Minibinder design against a bacterial PAS domain-containing protein

The target is a PAS domain-containing protein from bacteria.

Target sequence: MAATFEKLMNGADGGLALLQVLAENSFDSVLITDASVAGKIIFANKSFKKLTGHDTSEIIGKTPRILQGPGTDSKVIARLSDALKSGGRFEGKAINYKKDGTPFIMYWRVLPIRVGKKITAWVAIQREGSVI

Starting binder sequence: DERMERAIERFMKGLALLKEMLERDGPKNPEKINRLVLMLIEQHIAIINGDPSEEQIRELQDFIRRN

Backbone model:
Amino acid sequence: MAATFEKLMNGADGGLALLQVLAENSFDSVLITDASVAGKIIFANKSFKKLTGHDTSEIIGKTPRILQGPGTDSKVIARLSDALKSGGRFEGKAINYKKDGTPFIMYWRVLPIRVGKKITAWVAIQREGSVI
Amino acid sequence: DERMERAIERFMKGLALLKEMLERDGPKNPEKINRLVLMLIEQHIAIINGDPSEEQIRELQDFIRRN
């Protein structure tokens, strides 16, 4: 633990590696994307596959837009886009689609990762919503 | 600076608690373990960003005290 933690905190990607380790212990889906506007996926935990049906290996390099479809509320997506452009936190819910096409309500939040003031990645934490 | 030091200290205590809960409570308390993991993820992000919030630090400390 101590040696791994120190190694993770000392590198340019040090904090990101520890985040990925924590994410593998989460029952909520966690995605990490690069800083591009398109947001190419660089990491997804095991819970992402359980939530969406997509294998991790097939989605690296793609964007989270692969989850969207006809029922996805475009106003929610516009608000997400605005948060990404401003570098701010996002929280929302919208219909998304599993790999097999099954619609589900996704609740998620998106947070930036910064080195200094420069955003270098984004983290999405996602779950299937319950009305209750 | 002082807030950052407190954030790191609480985060380290949270990691230690997570290790204990996984060993002790694993299948019995998945919701509790998940809550701790999510709090640790968000606190870690805040530490990376240099912007920990008093609310996040307090929330994690309260969880540690209860468990």

All structures here, and every gain, loss or lack of change, are estimated by computation rather than measured.

1. The first candidate applies I8->K to the starting binder, the initial template. I8 sits in helix 1 and has no steady contact with the target. The modelled interface improves, and this becomes the template. K8 makes no steady contact either, but its helix shifts: binder F11 and M12 leave target F5 for M9 and E6, and binder K19 reaches target M1. Any benefit appears to be indirect.

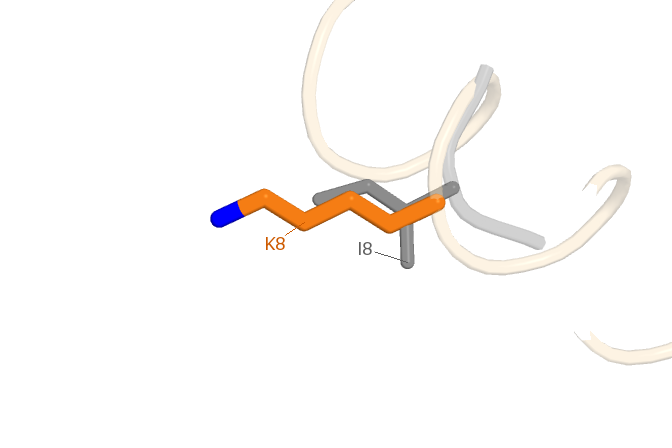
I8->K, with the old side chain gray and the new one orange; target residues, blue in close-ups, are too distant to be drawn here. Throughout, dashed lines are the polar contacts of just the one model drawn; the text follows the consensus of the predictions, so the two can differ.

2. N34->I/I41->V/H44->Y/I45->V alters helix 2. Binder N34 and H44 hydrogen-bond to the target backbone at F27 and G15, while the isoleucines lie against target L19, L22, I113 and V123. The candidate comes out far behind in the prediction. It cannot be placed reliably on the target, so the new contacts are unknown. Losing the asparagine's bond while shortening the isoleucines may remove too much support.

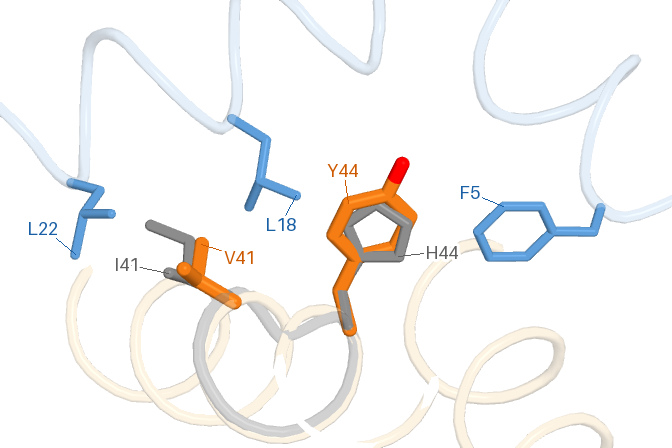
H44->Y and I41->V, with target F5, L18 and L22.

3. L38->Y replaces a helix 2 leucine that rests against target D28. The modelled interface deteriorates. The tyrosine hydrogen-bonds to target R109 and touches I125, but binder E42 loses its salt bridge to R109, and binder I45 parts from target L19. In this setting, the new contacts seem not to repay those lost.

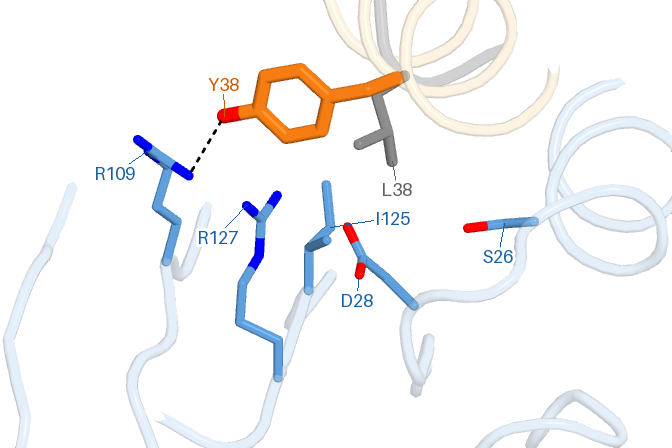
L38->Y, with target S26, D28, R109, I125 and R127.

4. In L15->P/L22->R/N34->Y/L38->Y, the old helix 1 leucines touch target F5 and, faintly, N25, while the old helix 2 residues meet target F27 and D28. The prediction puts this candidate far behind, with no dependable binding geometry. Proline may disrupt helix 1, and tyrosine may not fit where binder N34 bonds to the target backbone, but the effects cannot be separated.

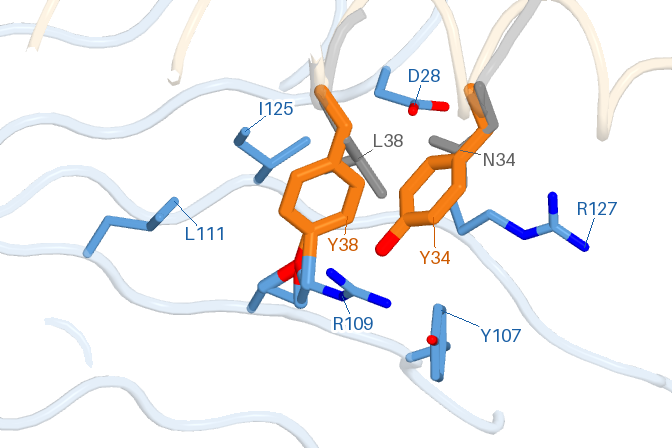
L38->Y and N34->Y, with target D28, Y107, R109, L111, I125 and R127.

5. R3->E/H44->Y/Q56->F changes residues without steady target contacts in helices 1 and 3, along with H44, which lies against target M9, L18 and L19 and bonds to the G15 backbone. The modelled interface holds about level, and the template stays. Y44 keeps those contacts and adds target F5, while F56 only grazes target R89. Tyrosine apparently stands in for histidine as another ring able to donate a hydrogen bond.

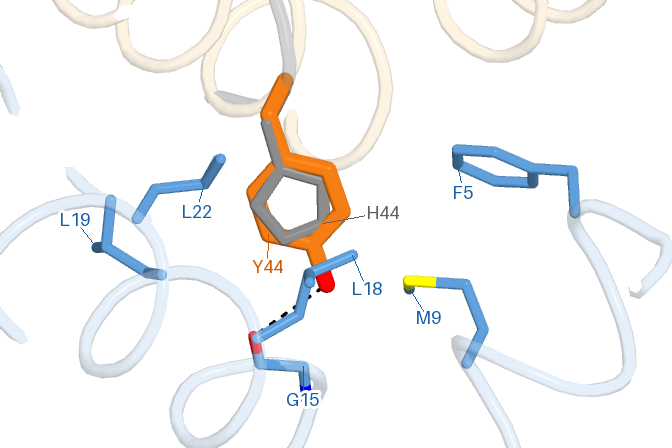
H44->Y, with target F5, M9, G15, L18, L19 and L22.

6. The next candidate is M12->I/K13->E/L38->E/Q56->E. Binder M12 touches target A2 and E6, binder L38 touches target D28, and the others have no steady partner. The modelled interface deteriorates sharply. E38 forms salt bridges with target R109 and R127, and E56 with target R89, yet binder E42 loses its own bridge to R89 and I12 hardly reaches the target. The added charge pairs may not offset poorer packing and the cost of drawing charges out of water.

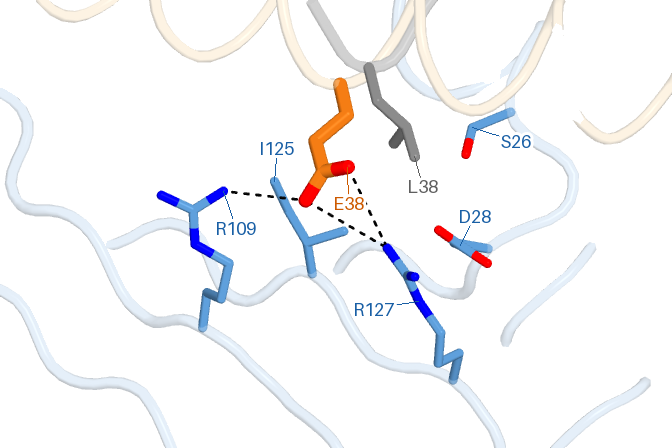
L38->E, with target S26, D28, R109, I125 and R127.

7. F11->V/M12->E/L38->Y/Q43->L spans helices 1 and 2. F11 lies against target M9, L18 and L22, M12 against target A2 and E6, and L38 against target D28; Q43 has no steady contact. The candidate comes out ahead in the prediction and becomes the template. V11 and E12 both meet target F5, and Y38 lies along target R109 and I125 while hydrogen-bonding to R89. Since L38->Y alone falls behind, the other replacements probably either help the tyrosine settle differently or outweigh its cost.

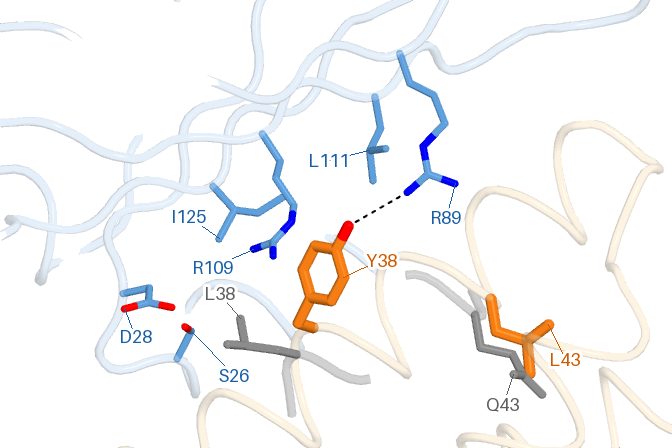
L38->Y and Q43->L, with target S26, D28, R89, R109, L111 and I125.

8. Of the residues changed in D1->S/L17->F/H44->T, only H44 steadily touches the target, at M9, G15, L18 and L19. Binder D1 is at the chain's start and L17 in helix 1. The modelled interface improves, and all three replacements enter the template. T44 gives up the hydrogen bond to target G15 but keeps the hydrophobic contacts, while binder V37 and I45 regain target N25 and L19. A smaller side chain may let helix 2 sit better, though S1 and F17 could contribute without touching the target.

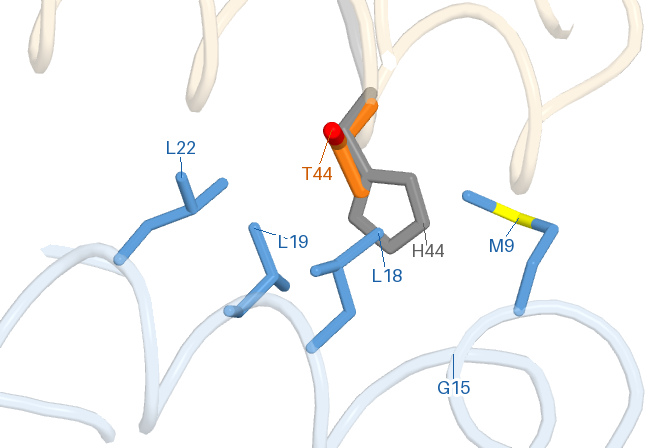
H44->T, with target M9, G15, L18, L19 and L22.

9. R3->I/E20->D/Y38->F/T44->V changes helix 1 residues outside the interface and removes the hydroxyls of Y38, which bonds to target R89, and T44, which faces target M9, L18 and L19. The prediction is essentially unchanged, so the template is kept. F38 still lies against target R109 and I125, and V44 keeps the threonine's partners. Shape seems to matter more than the hydroxyl at both positions.

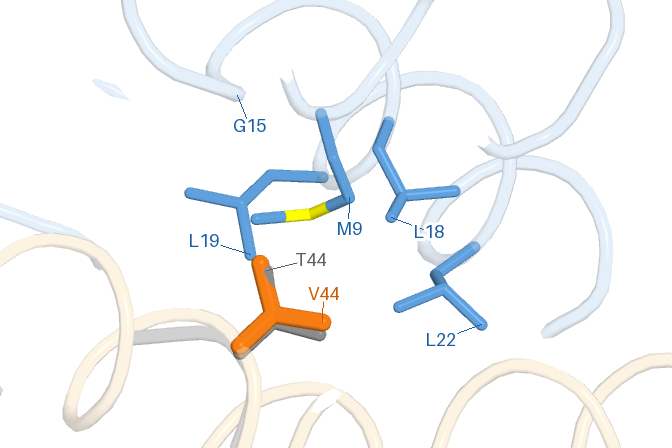
T44->V, with target M9, G15, L18, L19 and L22.

10. L18->E replaces a binder helix 1 leucine that touches target N25. This candidate falls far behind in the prediction. The glutamate still reaches N25, but binder V37 loses target L22 and N25, and binder N34 loses its hydrogen bond to target S26. A charge here probably unsettles the neighbouring packing of helix 2.

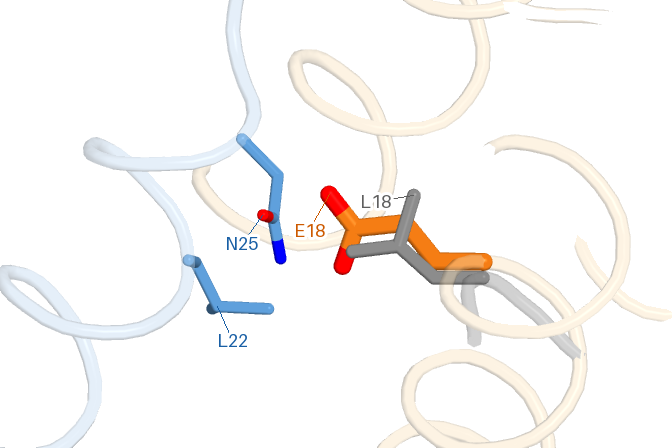
Binder L18->E, with target L22 and N25.

11. V11->F/E12->Q/Y38->H alters residues resting on target F5, plus the tyrosine beside target R89, R109 and I125. A large deterioration of the modelled interface follows. H38 turns to target S26 and D28, F11 extends to target L18 and L22, and the binder's own L18 and L22 leave target N25. The bulkier F11 may displace helix 1, and histidine may cover the tyrosine's site poorly, but neither effect is isolated.

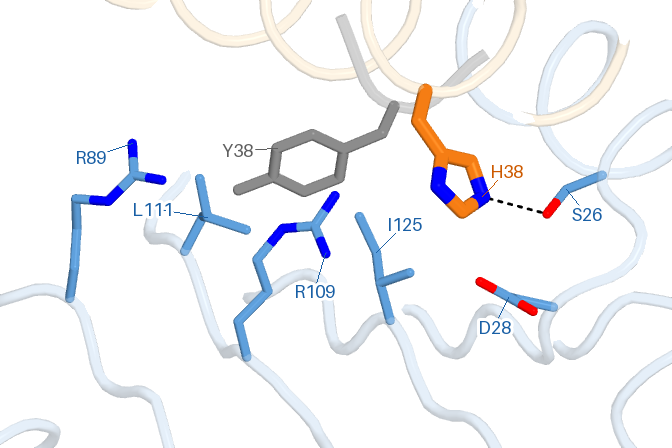
Y38->H, with target S26, D28, R89, R109, L111 and I125.

12. In E12->F/Y38->L/I41->M/T44->N, the old residues touch target F5 (from E12), R89, R109 and I125 (from Y38), and the M9, L18, L19 and L22 patch (from I41 and T44). The candidate comes out behind in the prediction. M41 reaches further, to target A23, V30 and I125, and N44 bonds to the target G15 backbone. However, L38 moves to target D28 and N44 leaves target M9 and L19, losses that may outweigh the gains.

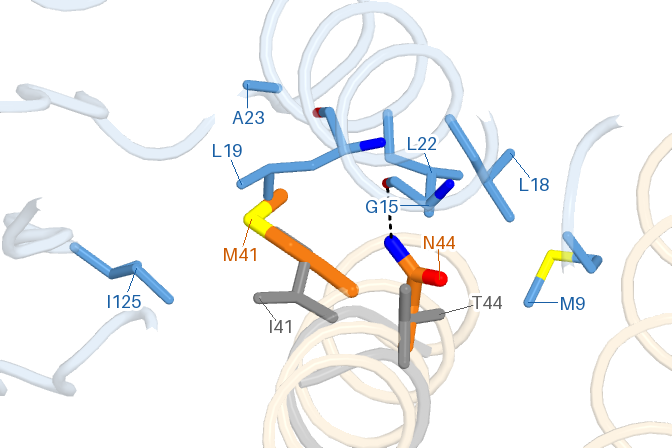
I41->M and T44->N, with target M9, G15, L18, L19, L22, A23 and I125.

13. L22->H/L40->V/I48->S replaces binder L22, next to target N25; L40, next to target L22; and I48, which covers target G14, G15 and L19 from late in helix 2. The modelled interface deteriorates greatly. H22 hydrogen-bonds to the target backbone at N25, and S48 at G14 and R114, but position 48 loses target G15 and L19, and binder I45 loses target I113. Polar bonds appear to be a poor exchange for this hydrophobic cover.

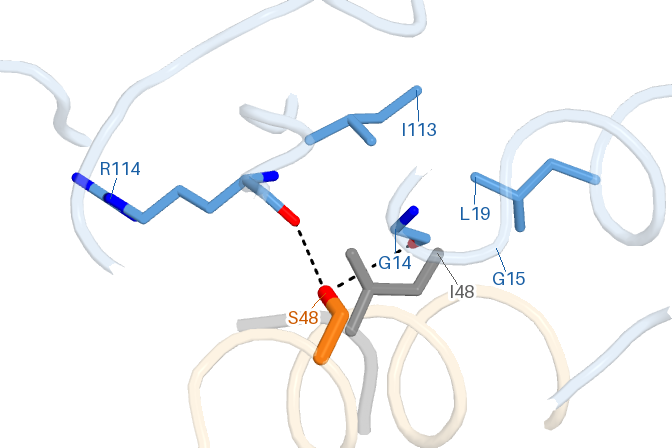
I48->S, with target G14, G15, L19, I113 and R114.

14. E12->D/L40->F/I47->P changes residues that touch target F5, L22 and M9, respectively. The prediction leaves the candidate far behind and gives it no trustworthy position on the target. Proline within helix 2 is a plausible cause, as it cannot donate the helical backbone hydrogen bond, although crowding by F40 is also possible.

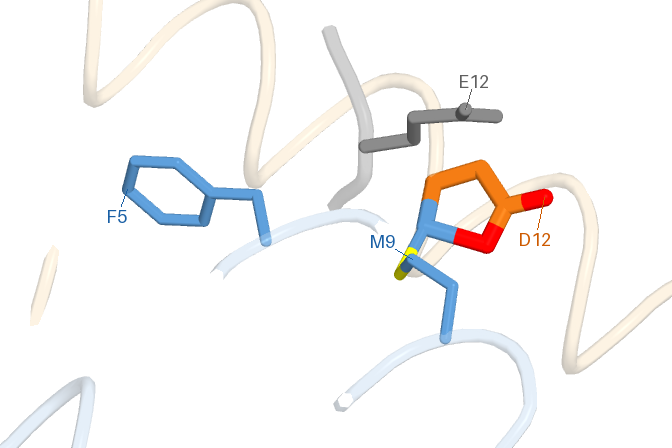
E12->D, with target F5 and M9.

15. L18->F puts an aromatic ring in place of the binder leucine beside target N25. The modelled interface deteriorates markedly. F18 keeps that contact, but binder K8 loses target F5, V37 loses target N25, and N34 loses its bond to the target D28 backbone. Together with the glutamate result, this suggests that the position needs leucine's shape as well as its hydrophobicity.

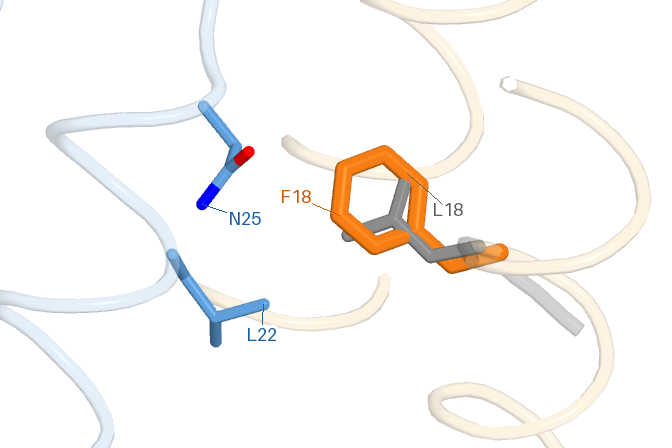
Binder L18->F, with target L22 and N25.

16. T44->I enlarges the helix 2 residue facing target M9, L18 and L19. The candidate ends up behind in the prediction. I44 keeps the leucines but loses M9, and binder I48 parts from target G14 and L19. Since valine and even rings are accommodated in other candidates, isoleucine's particular branched shape may be what props this end of the helix away.

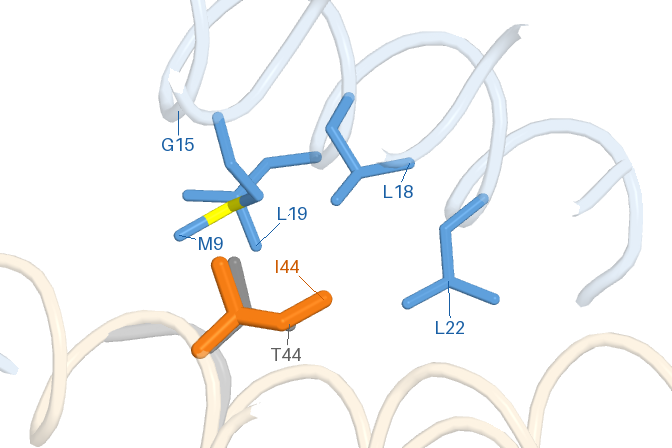
T44->I, with target M9, G15, L18, L19 and L22.

17. V37->Q/I41->S/I45->K/N49->D runs along helix 2. The old aliphatic residues cover target L19, L22, N25, S26, L111, I113 and V123, and N49 bonds to the target backbone at P112 and R114. The candidate comes out far behind in the prediction. The binder moves to another surface, with Q37 near target P70, G71 and Y97, and K45 close to the like-charged target K75. The now polar face probably no longer suits the original hydrophobic site.

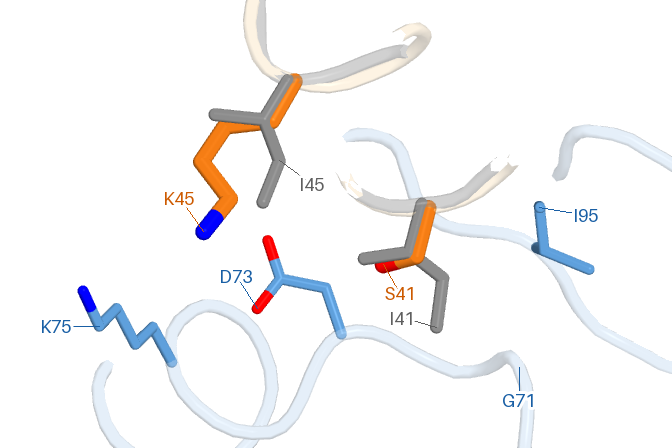
I45->K and I41->S, with target G71, D73, K75 and I95.

18. K8->L/P30->L/N34->F/E42->D replaces K8, which touches target F5; P30, against target F27; N34, hydrogen-bonded to target S26, F27 and D28; and E42, paired with target R89. The modelled interface deteriorates severely, and no reliable arrangement emerges. Phenylalanine cannot supply the asparagine's hydrogen bonds, a likely factor, though the other replacements may share the blame.

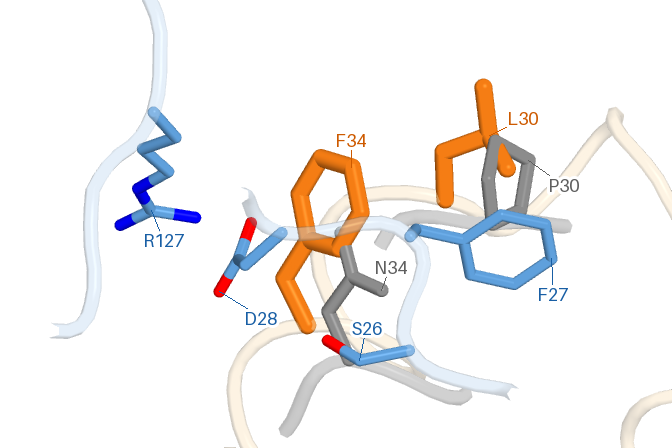
N34->F and P30->L, with target S26, F27, D28 and R127.

The best design overall is candidate 8, which carries D1->S/I8->K/F11->V/M12->E/L17->F/L38->Y/Q43->L/H44->T. It comes out far ahead of the starting binder in the prediction, and its interface is modelled with confidence.

Final binder sequence: SERMERAKERVEKGLAFLKEMLERDGPKNPEKINRLVYMLIELTIAIINGDPSEEQIRELQDFIRRN

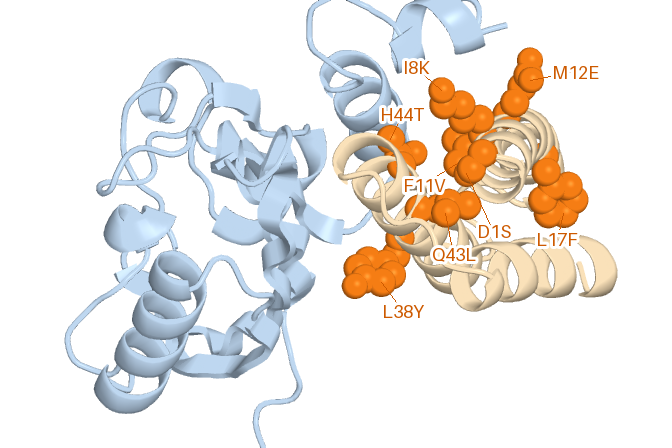
The final complex, with the target pale blue, the binder pale orange and side chains that differ from the start as orange spheres.

The predictions favor a binder whose helix 2 presents an aliphatic face. Binder V37, L40, I41, I45, I47 and I48 cover the target surface around M9, G15, L19, L22, L111, I113 and V123. At binder position 44, compact threonine or valine appears to suit, whereas isoleucine does less well.

Polar contacts flank this face. Binder N34 hydrogen-bonds to the target's S26 to D28 segment, with binder P30 and I33 against target F27, and binder N49 bonds to the target backbone at P112 and R114. Binder E31, E42 and D51 pair with target R127, R89 and R114. At position 38, tyrosine or phenylalanine over target R109 and I125 is favored in the company of binder V11, E12 and L43, although tyrosine introduced alone is not. Helix 1 adds K8, V11 and E12 against target F5, and leucines 18 and 22 against target N25.

The predictions argue most directly against glutamate or phenylalanine at binder position 18. On the evidence of combined replacements, they also discourage replacing N34, putting proline inside a helix, and trading the larger aliphatic residues of helix 2 for polar or charged ones, even where new hydrogen bonds or salt bridges result.